Reading the interface between a minibinder and an acyl-CoA thioesterase

The surface covered in this tutorial belongs to an acyl-CoA thioesterase from Bacteroidota. It consists of an exposed beta strand, a neighbouring histidine and tyrosine, and nearby loops, one of which carries an arginine. The binder is a 92-residue minibinder.

Target sequence: MKSHEIKIRIRYGETDQMGVVYHGNYTQYLEMGRIEWLRNLGISYRKMEEDGIMLPVISLSLNFKKSARYDDVVNVKTQLKKMPTAKIEFDYEITNENGEILTTANTILAFIDMRTNRPIRAPKFILDSL

Starting binder sequence: NDDDDPNAIVLEKVTFSNDKGDSVTVTGYIVGDVYRATRRHWINLSDDPDDKDDGMYLTVTLTYPRNAPGAERSLQRALADMKATARELIAQ

All structures and binding effects here come from computation, not from measurement.

The binder's fourth strand pairs with the target strand, with binder Thr59, Thr61 and Thr63 making backbone hydrogen bonds to target Ile58, Leu60, Leu62 and Phe64. Binder Val60, Leu62 and Tyr64 lie against the target's side chains, and binder Asp54 forms a salt bridge with target Arg118. Each design is compared with the baseline, the best design so far, which at first is the starting sequence.

1. Binder Leu58, on the pairing strand, only grazes target Val57 and Ile58. How does predicted affinity change on mutating leucine 58 to tyrosine? It rises, and this design becomes the baseline. The ring rests on target Ile58. Elsewhere, binder Met56 meets target Ile112 and binder Asp81 hydrogen-bonds to target Tyr22, while binder Tyr64 loses its packing against target His23. The gain may owe as much to these shifts as to the ring.

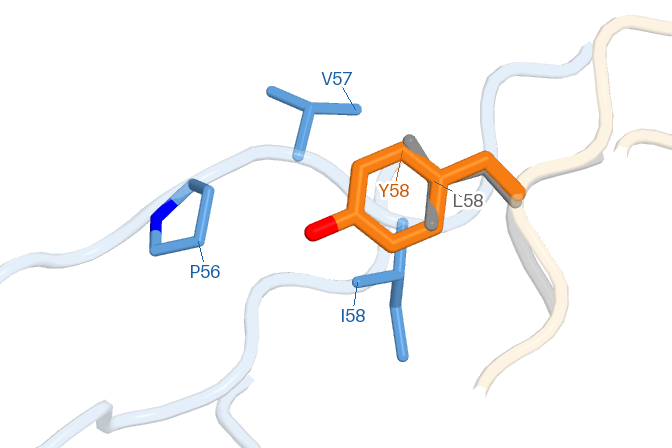
Binder leucine 58 (gray) to tyrosine (orange), with target Pro56, Val57 and Ile58 in blue. Here and below, any dashes link polar atoms that lie close in one sampled model; the discussion ignores those that don't recur across predictions.

2. Binder Tyr58 rests on target Ile58, while Gln76, in the binder's helix, has no lasting target contact. Does mutating tyrosine 58 to lysine and glutamine 76 to glutamate favour or disfavour binding? It is predicted to do neither, so the baseline stays. Binder Met56 leaves target Ile112, but the lysine still meets target Ile58, perhaps because its hydrocarbon stem can stand in for a ring.

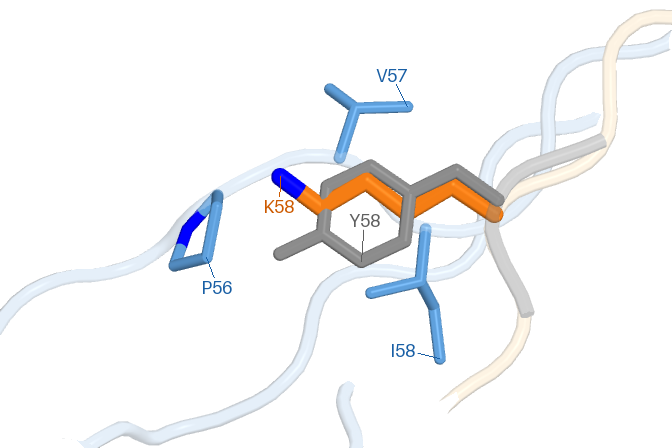
Binder tyrosine 58 to lysine, with target Pro56, Val57 and Ile58.

3. On the strand, binder Thr61 touches target Ser61, and binder Thr63 touches and hydrogen-bonds to target Asn63. Is mutating threonine 61 to leucine and threonine 63 to tryptophan likely to make the binder stickier? No, it is predicted to be far less sticky. The backbone pairing survives and the tryptophan reaches target Leu62, but the hydrogen bond to Asn63 disappears. Losing that bond and threonine's preference for strands may both matter, though the two mutations cannot be separated.

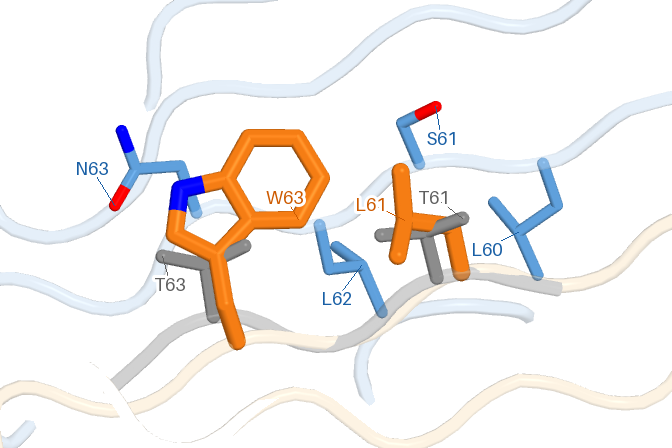
Binder threonine 61 to leucine and threonine 63 to tryptophan, with target Leu60 through Asn63.

4. Binder Tyr64, near the strand's end, hydrogen-bonds to target His23 and lies against target Phe64. Is binding preserved on mutating tyrosine 64 to leucine? No, predicted binding is greatly reduced. Leucine still touches Phe64 but has neither the hydroxyl nor the broad, flat ring, and either loss could be responsible.

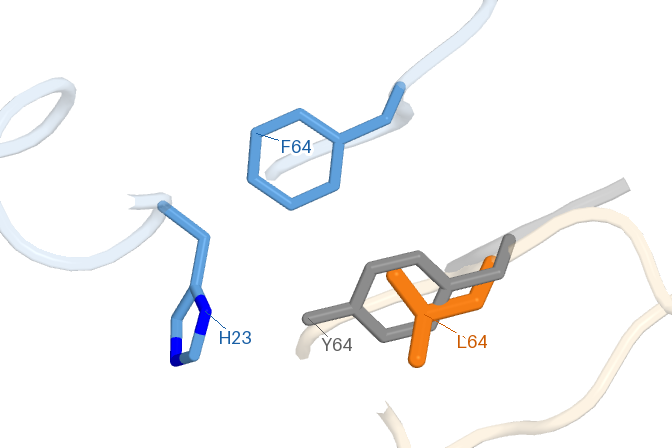
Binder tyrosine 64 to leucine, with target His23 and Phe64.

5. Binder Tyr57 brushes target Ile58, and its strand neighbour Tyr58 sits against that same residue. Does mutating tyrosine 57 to phenylalanine and tyrosine 58 to leucine reduce affinity? No, predicted affinity is about the same, and the baseline stands. Both new side chains touch the target only lightly, and binder Met56 loses target Ile112. The contacts do not explain why undoing the first mutation costs so little in this combination.

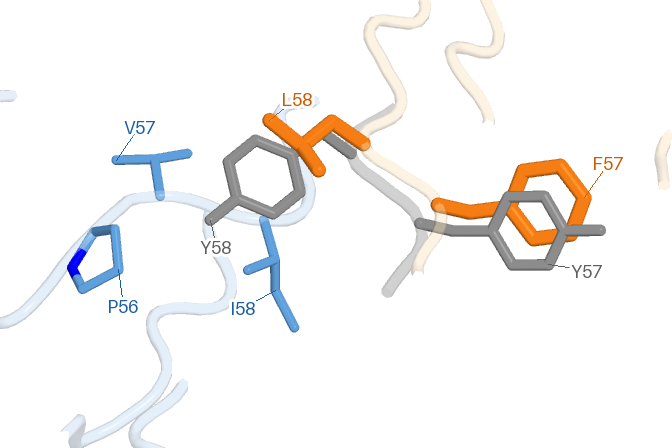
Binder tyrosine 57 to phenylalanine and tyrosine 58 to leucine, with target Pro56, Val57 and Ile58.

6. Binder Tyr64 spans target His23 and Phe64. What happens to predicted affinity on mutating tyrosine 64 to isoleucine? It falls steeply. Isoleucine touches His23 but loses both the hydrogen bond and the Phe64 contact. Together with the leucine result, this suggests that hydrophobicity alone is not enough here.

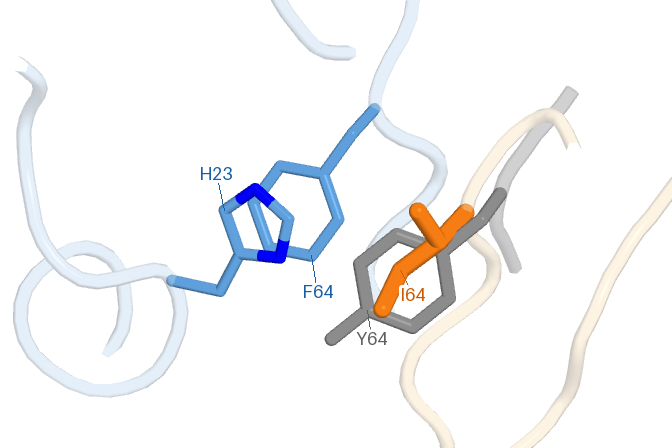
Binder tyrosine 64 to isoleucine, with target His23 and Phe64.

7. Binder Tyr58 contacts target Ile58, and Ala78, in the binder's helix, just reaches target His23. Does mutating tyrosine 58 to phenylalanine and alanine 78 to leucine favour or disfavour binding? It strongly disfavours predicted binding. Yet the phenylalanine lies against target Pro56, Val57 and Ile58, and the leucine against His23. These added contacts do not explain the loss. Crowding near His23 is possible, but neither mutation is tested alone.

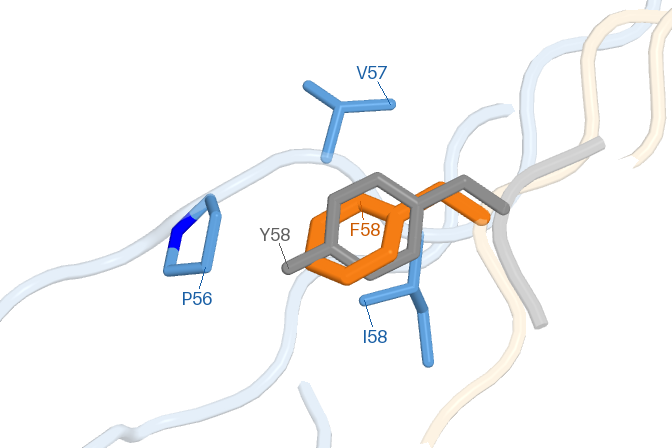
Binder tyrosine 58 to phenylalanine, with target Pro56, Val57 and Ile58.

8. Binder Leu45, in a loop, skims target Asn117 and Arg118. Is mutating leucine 45 to valine likely to make the binder stickier? No, predicted binding is essentially unchanged, and the baseline stays. The shorter valine has no persistent target contact, and binder Met56 parts from target Ile112. The leucine's glancing touch probably contributes little.

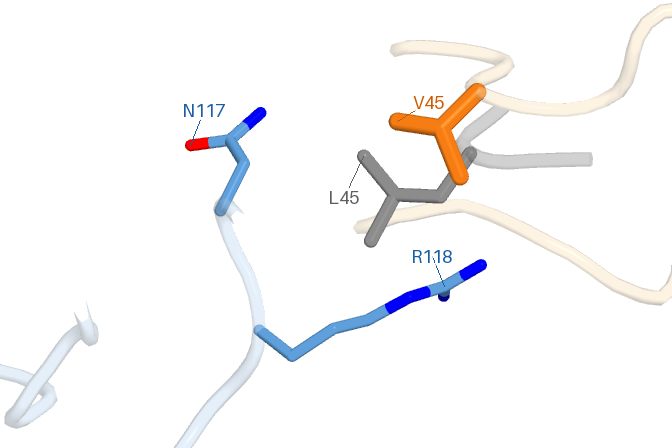
Binder leucine 45 to valine, with target Asn117 and Arg118.

9. Binder Leu62, on the strand, nestles among target His23, Leu62 and Phe64. Is binding preserved on mutating leucine 62 to glutamine? No, predicted binding drops sharply. The binder cannot be placed reliably on the target, so there are no new contacts to read. A polar amide is probably a poor fit for this largely nonpolar patch.

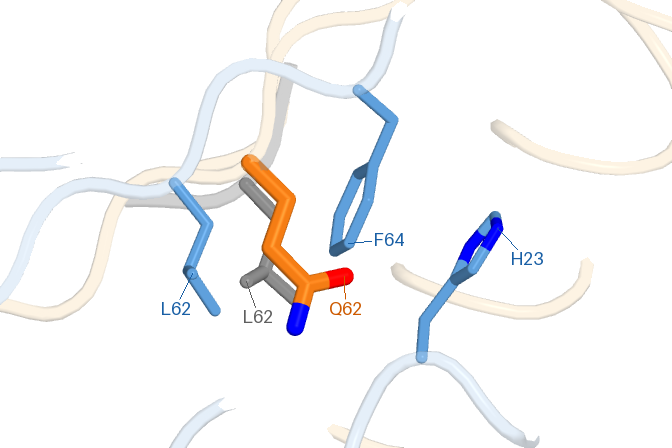
Binder leucine 62 to glutamine, with target His23, Leu62 and Phe64.

10. With binder Leu62 again among target His23, Leu62 and Phe64, does mutating leucine 62 to valine reduce affinity? Yes, it lowers predicted affinity, though less than glutamine does. Valine keeps target Leu62 and Phe64 but misses His23, and binder Thr63 no longer rests against target Asn63. The position seems to need reach as well as nonpolar character.

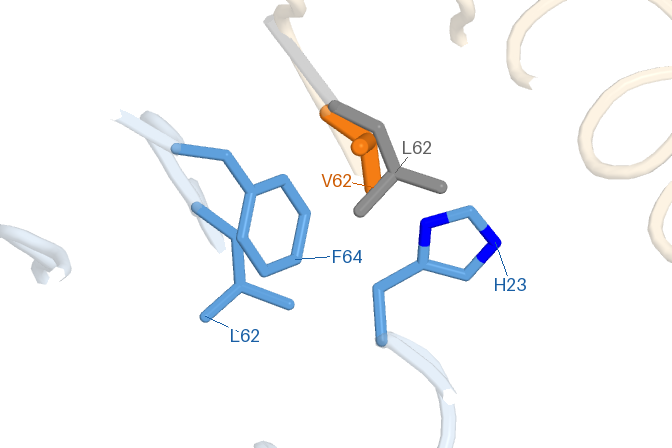
Binder leucine 62 to valine, with target His23, Leu62 and Phe64.

11. Binder Leu45 lies at the fringe of target Asn117 and Arg118. How does predicted affinity respond to mutating leucine 45 to phenylalanine? It holds steady, and the baseline is kept. The ring finds target Pro119, while binder Met56 trades target Ile112 for Ile58. Since smaller and larger residues fare alike, this loop position appears tolerant.

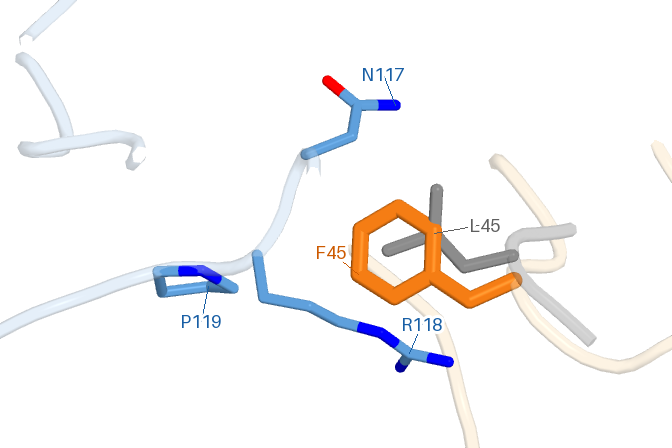
Binder leucine 45 to phenylalanine, with target Asn117, Arg118 and Pro119.

12. Binder Tyr64 has its hydrogen bond to target His23 and its contact with target Phe64. Does mutating tyrosine 64 to tryptophan favour or disfavour binding? It favours predicted binding, and this design becomes the baseline. Tryptophan lies against Phe64 without bonding to His23. That bond therefore looks dispensable, and what leucine and isoleucine lack is more likely a broad aromatic face.

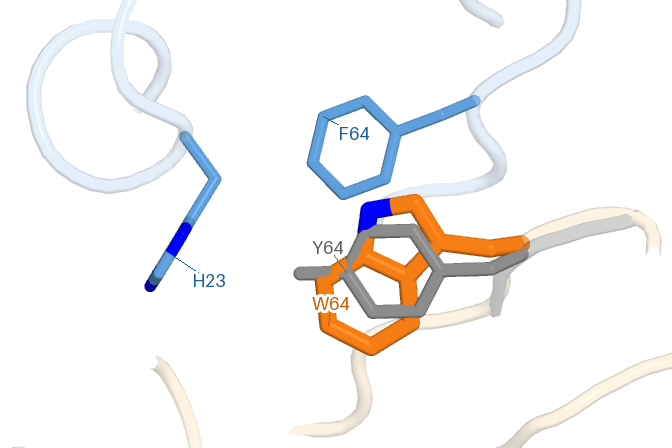
Binder tyrosine 64 to tryptophan, with target His23 and Phe64.

13. In this baseline, binder Tyr58 contacts target Val57 and Ile58. Is mutating tyrosine 58 to valine likely to make the binder stickier? No, it is expected to bind about as well, so the tyrosine stays. Valine keeps only Ile58, and binder Met56 loses target Ile112. A small residue well suited to strands apparently suffices.

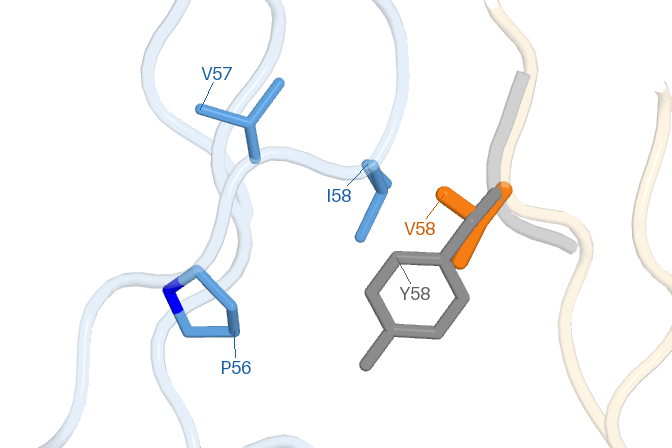
Binder tyrosine 58 to valine, with target Pro56, Val57 and Ile58.

14. Binder Tyr58 lies against target Val57 and Ile58, while binder Ala68, in the loop after the strand, makes no regular target contact. Is binding preserved on mutating tyrosine 58 to valine and alanine 68 to leucine? Predicted binding is preserved and improved, and both mutations enter the baseline. Valine holds Ile58, and the leucine lightly brushes target Phe64, Lys65 and Lys66. Because valine alone is neutral, the leucine likely brings the gain, although such faint contacts hardly explain how.

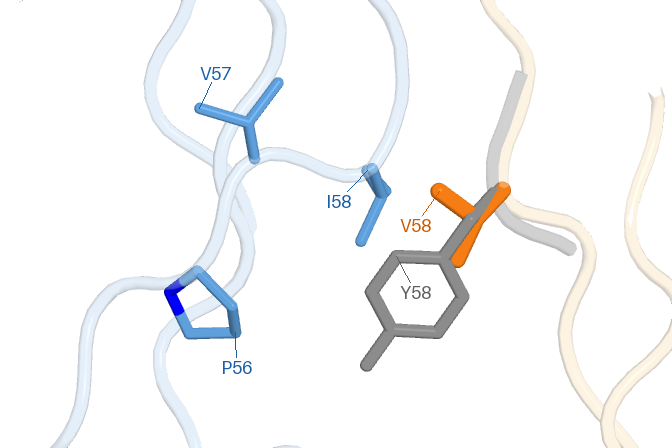
Binder tyrosine 58 to valine, beside target Pro56, Val57 and Ile58.

15. Binder Tyr57 grazes target Ile58, and Asp81, in the binder's helix, hydrogen-bonds to target Tyr22. Does mutating tyrosine 57 to phenylalanine and aspartate 81 to tyrosine reduce affinity? Yes, predicted affinity falls. Phenylalanine keeps the light touch, while the new tyrosine gives up the Tyr22 bond and leans on target His23. That lost bond is a plausible cause, though no design isolates it.

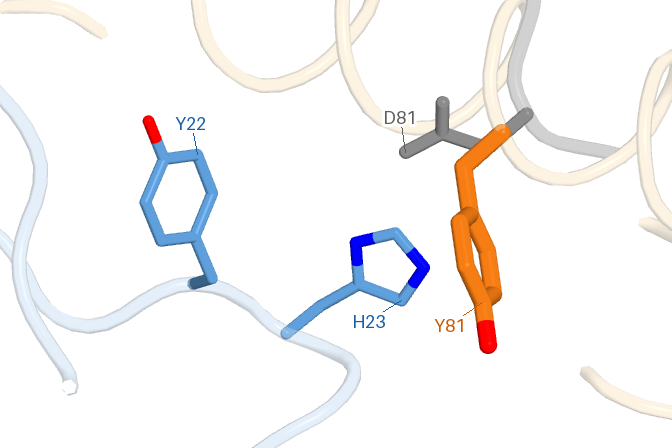
Binder aspartate 81 to tyrosine, with target Tyr22 and His23.

16. Binder Trp64 rests on target Phe64, and binder Leu68 skims target Phe64, Lys65 and Lys66. How does predicted affinity change on mutating tryptophan 64 to tyrosine and leucine 68 to proline? It falls. Tyrosine regains the hydrogen bond to target His23, and binder Thr63 the one to target Asn63, but proline makes no lasting contact. The restored bonds apparently cannot offset replacing the two larger side chains.

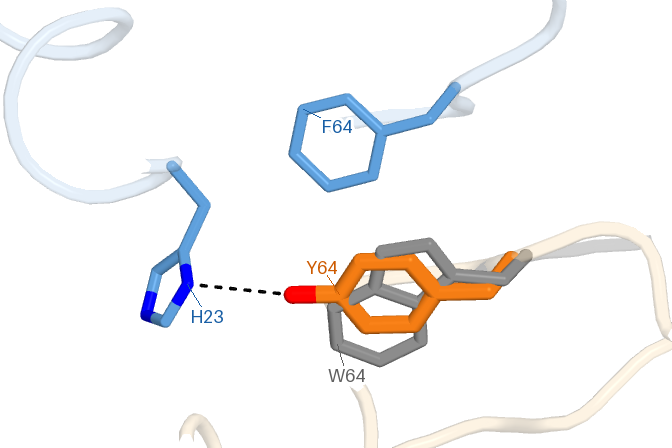
Binder tryptophan 64 to tyrosine, with target His23 and Phe64.

17. Binder Asp54, in a loop, forms the salt bridge with target Arg118, and binder Ala78 now sits against target His23. Does mutating aspartate 54 to tryptophan and alanine 78 to tyrosine favour or disfavour binding? It disfavours predicted binding. The tryptophan lies along target Arg118 and Pro119, and the tyrosine meets target Tyr22 and Gly24. Target His23 gains a hydrogen bond with binder Trp64 but loses contact with binder Leu62. The missing salt bridge, the rearrangement around His23, or both could be responsible.

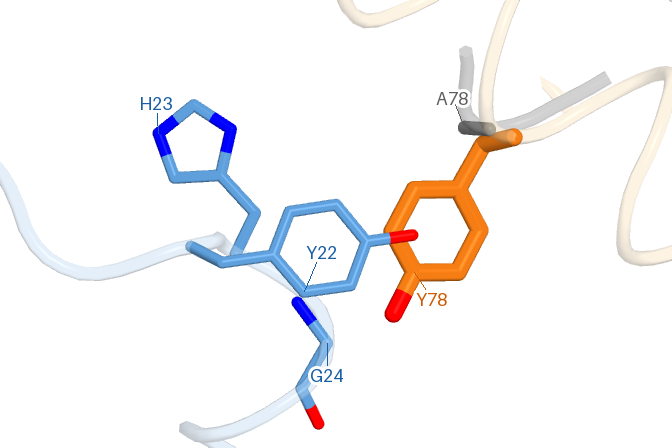
Binder alanine 78 to tyrosine, with target Tyr22, His23 and Gly24.

The best design overall is design 14, which is predicted to bind far better than the start. It differs from the start by leucine 58 to valine, tyrosine 64 to tryptophan and alanine 68 to leucine.

Final binder sequence: NDDDDPNAIVLEKVTFSNDKGDSVTVTGYIVGDVYRATRRHWINLSDDPDDKDDGMYVTVTLTWPRNLPGAERSLQRALADMKATARELIAQ

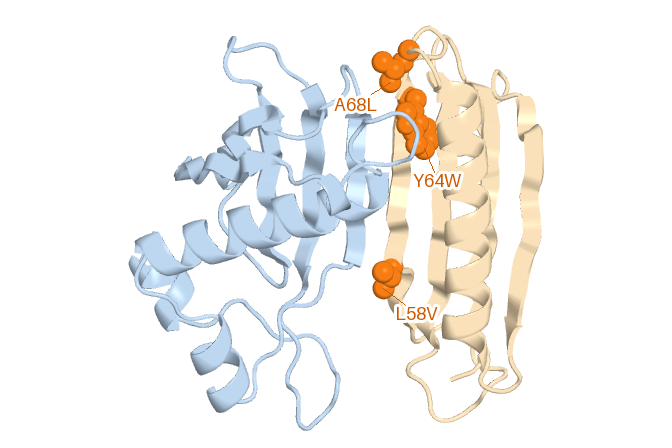
The whole final complex, with the target pale blue, the binder pale orange and the side chains that differ from the start as orange spheres.

What does this target want from a binder? The predictions favour a strand that pairs with target Ile58 through Phe64, using the backbone of binder threonines 59, 61 and 63, with Val60 against target Leu60. The clearest side-chain preferences lie near target His23 and Phe64: a nonpolar residue with leucine's reach at binder position 62, and a large aromatic, preferably tryptophan, at 64. Leucine at binder position 68 appears to help, while 58 accepts varied side chains that reach target Ile58, and 45 tolerates smaller or larger nonpolar ones.

The predictions disfavour a polar or shorter residue at binder position 62 and an aliphatic one at 64. More tentatively, since the evidence comes from paired mutations, they favour keeping the binder's threonines at 61 and 63, a small residue at 78, and the aspartates at 54 and 81 that engage target Arg118 and Tyr22, over replacing them with bulky side chains.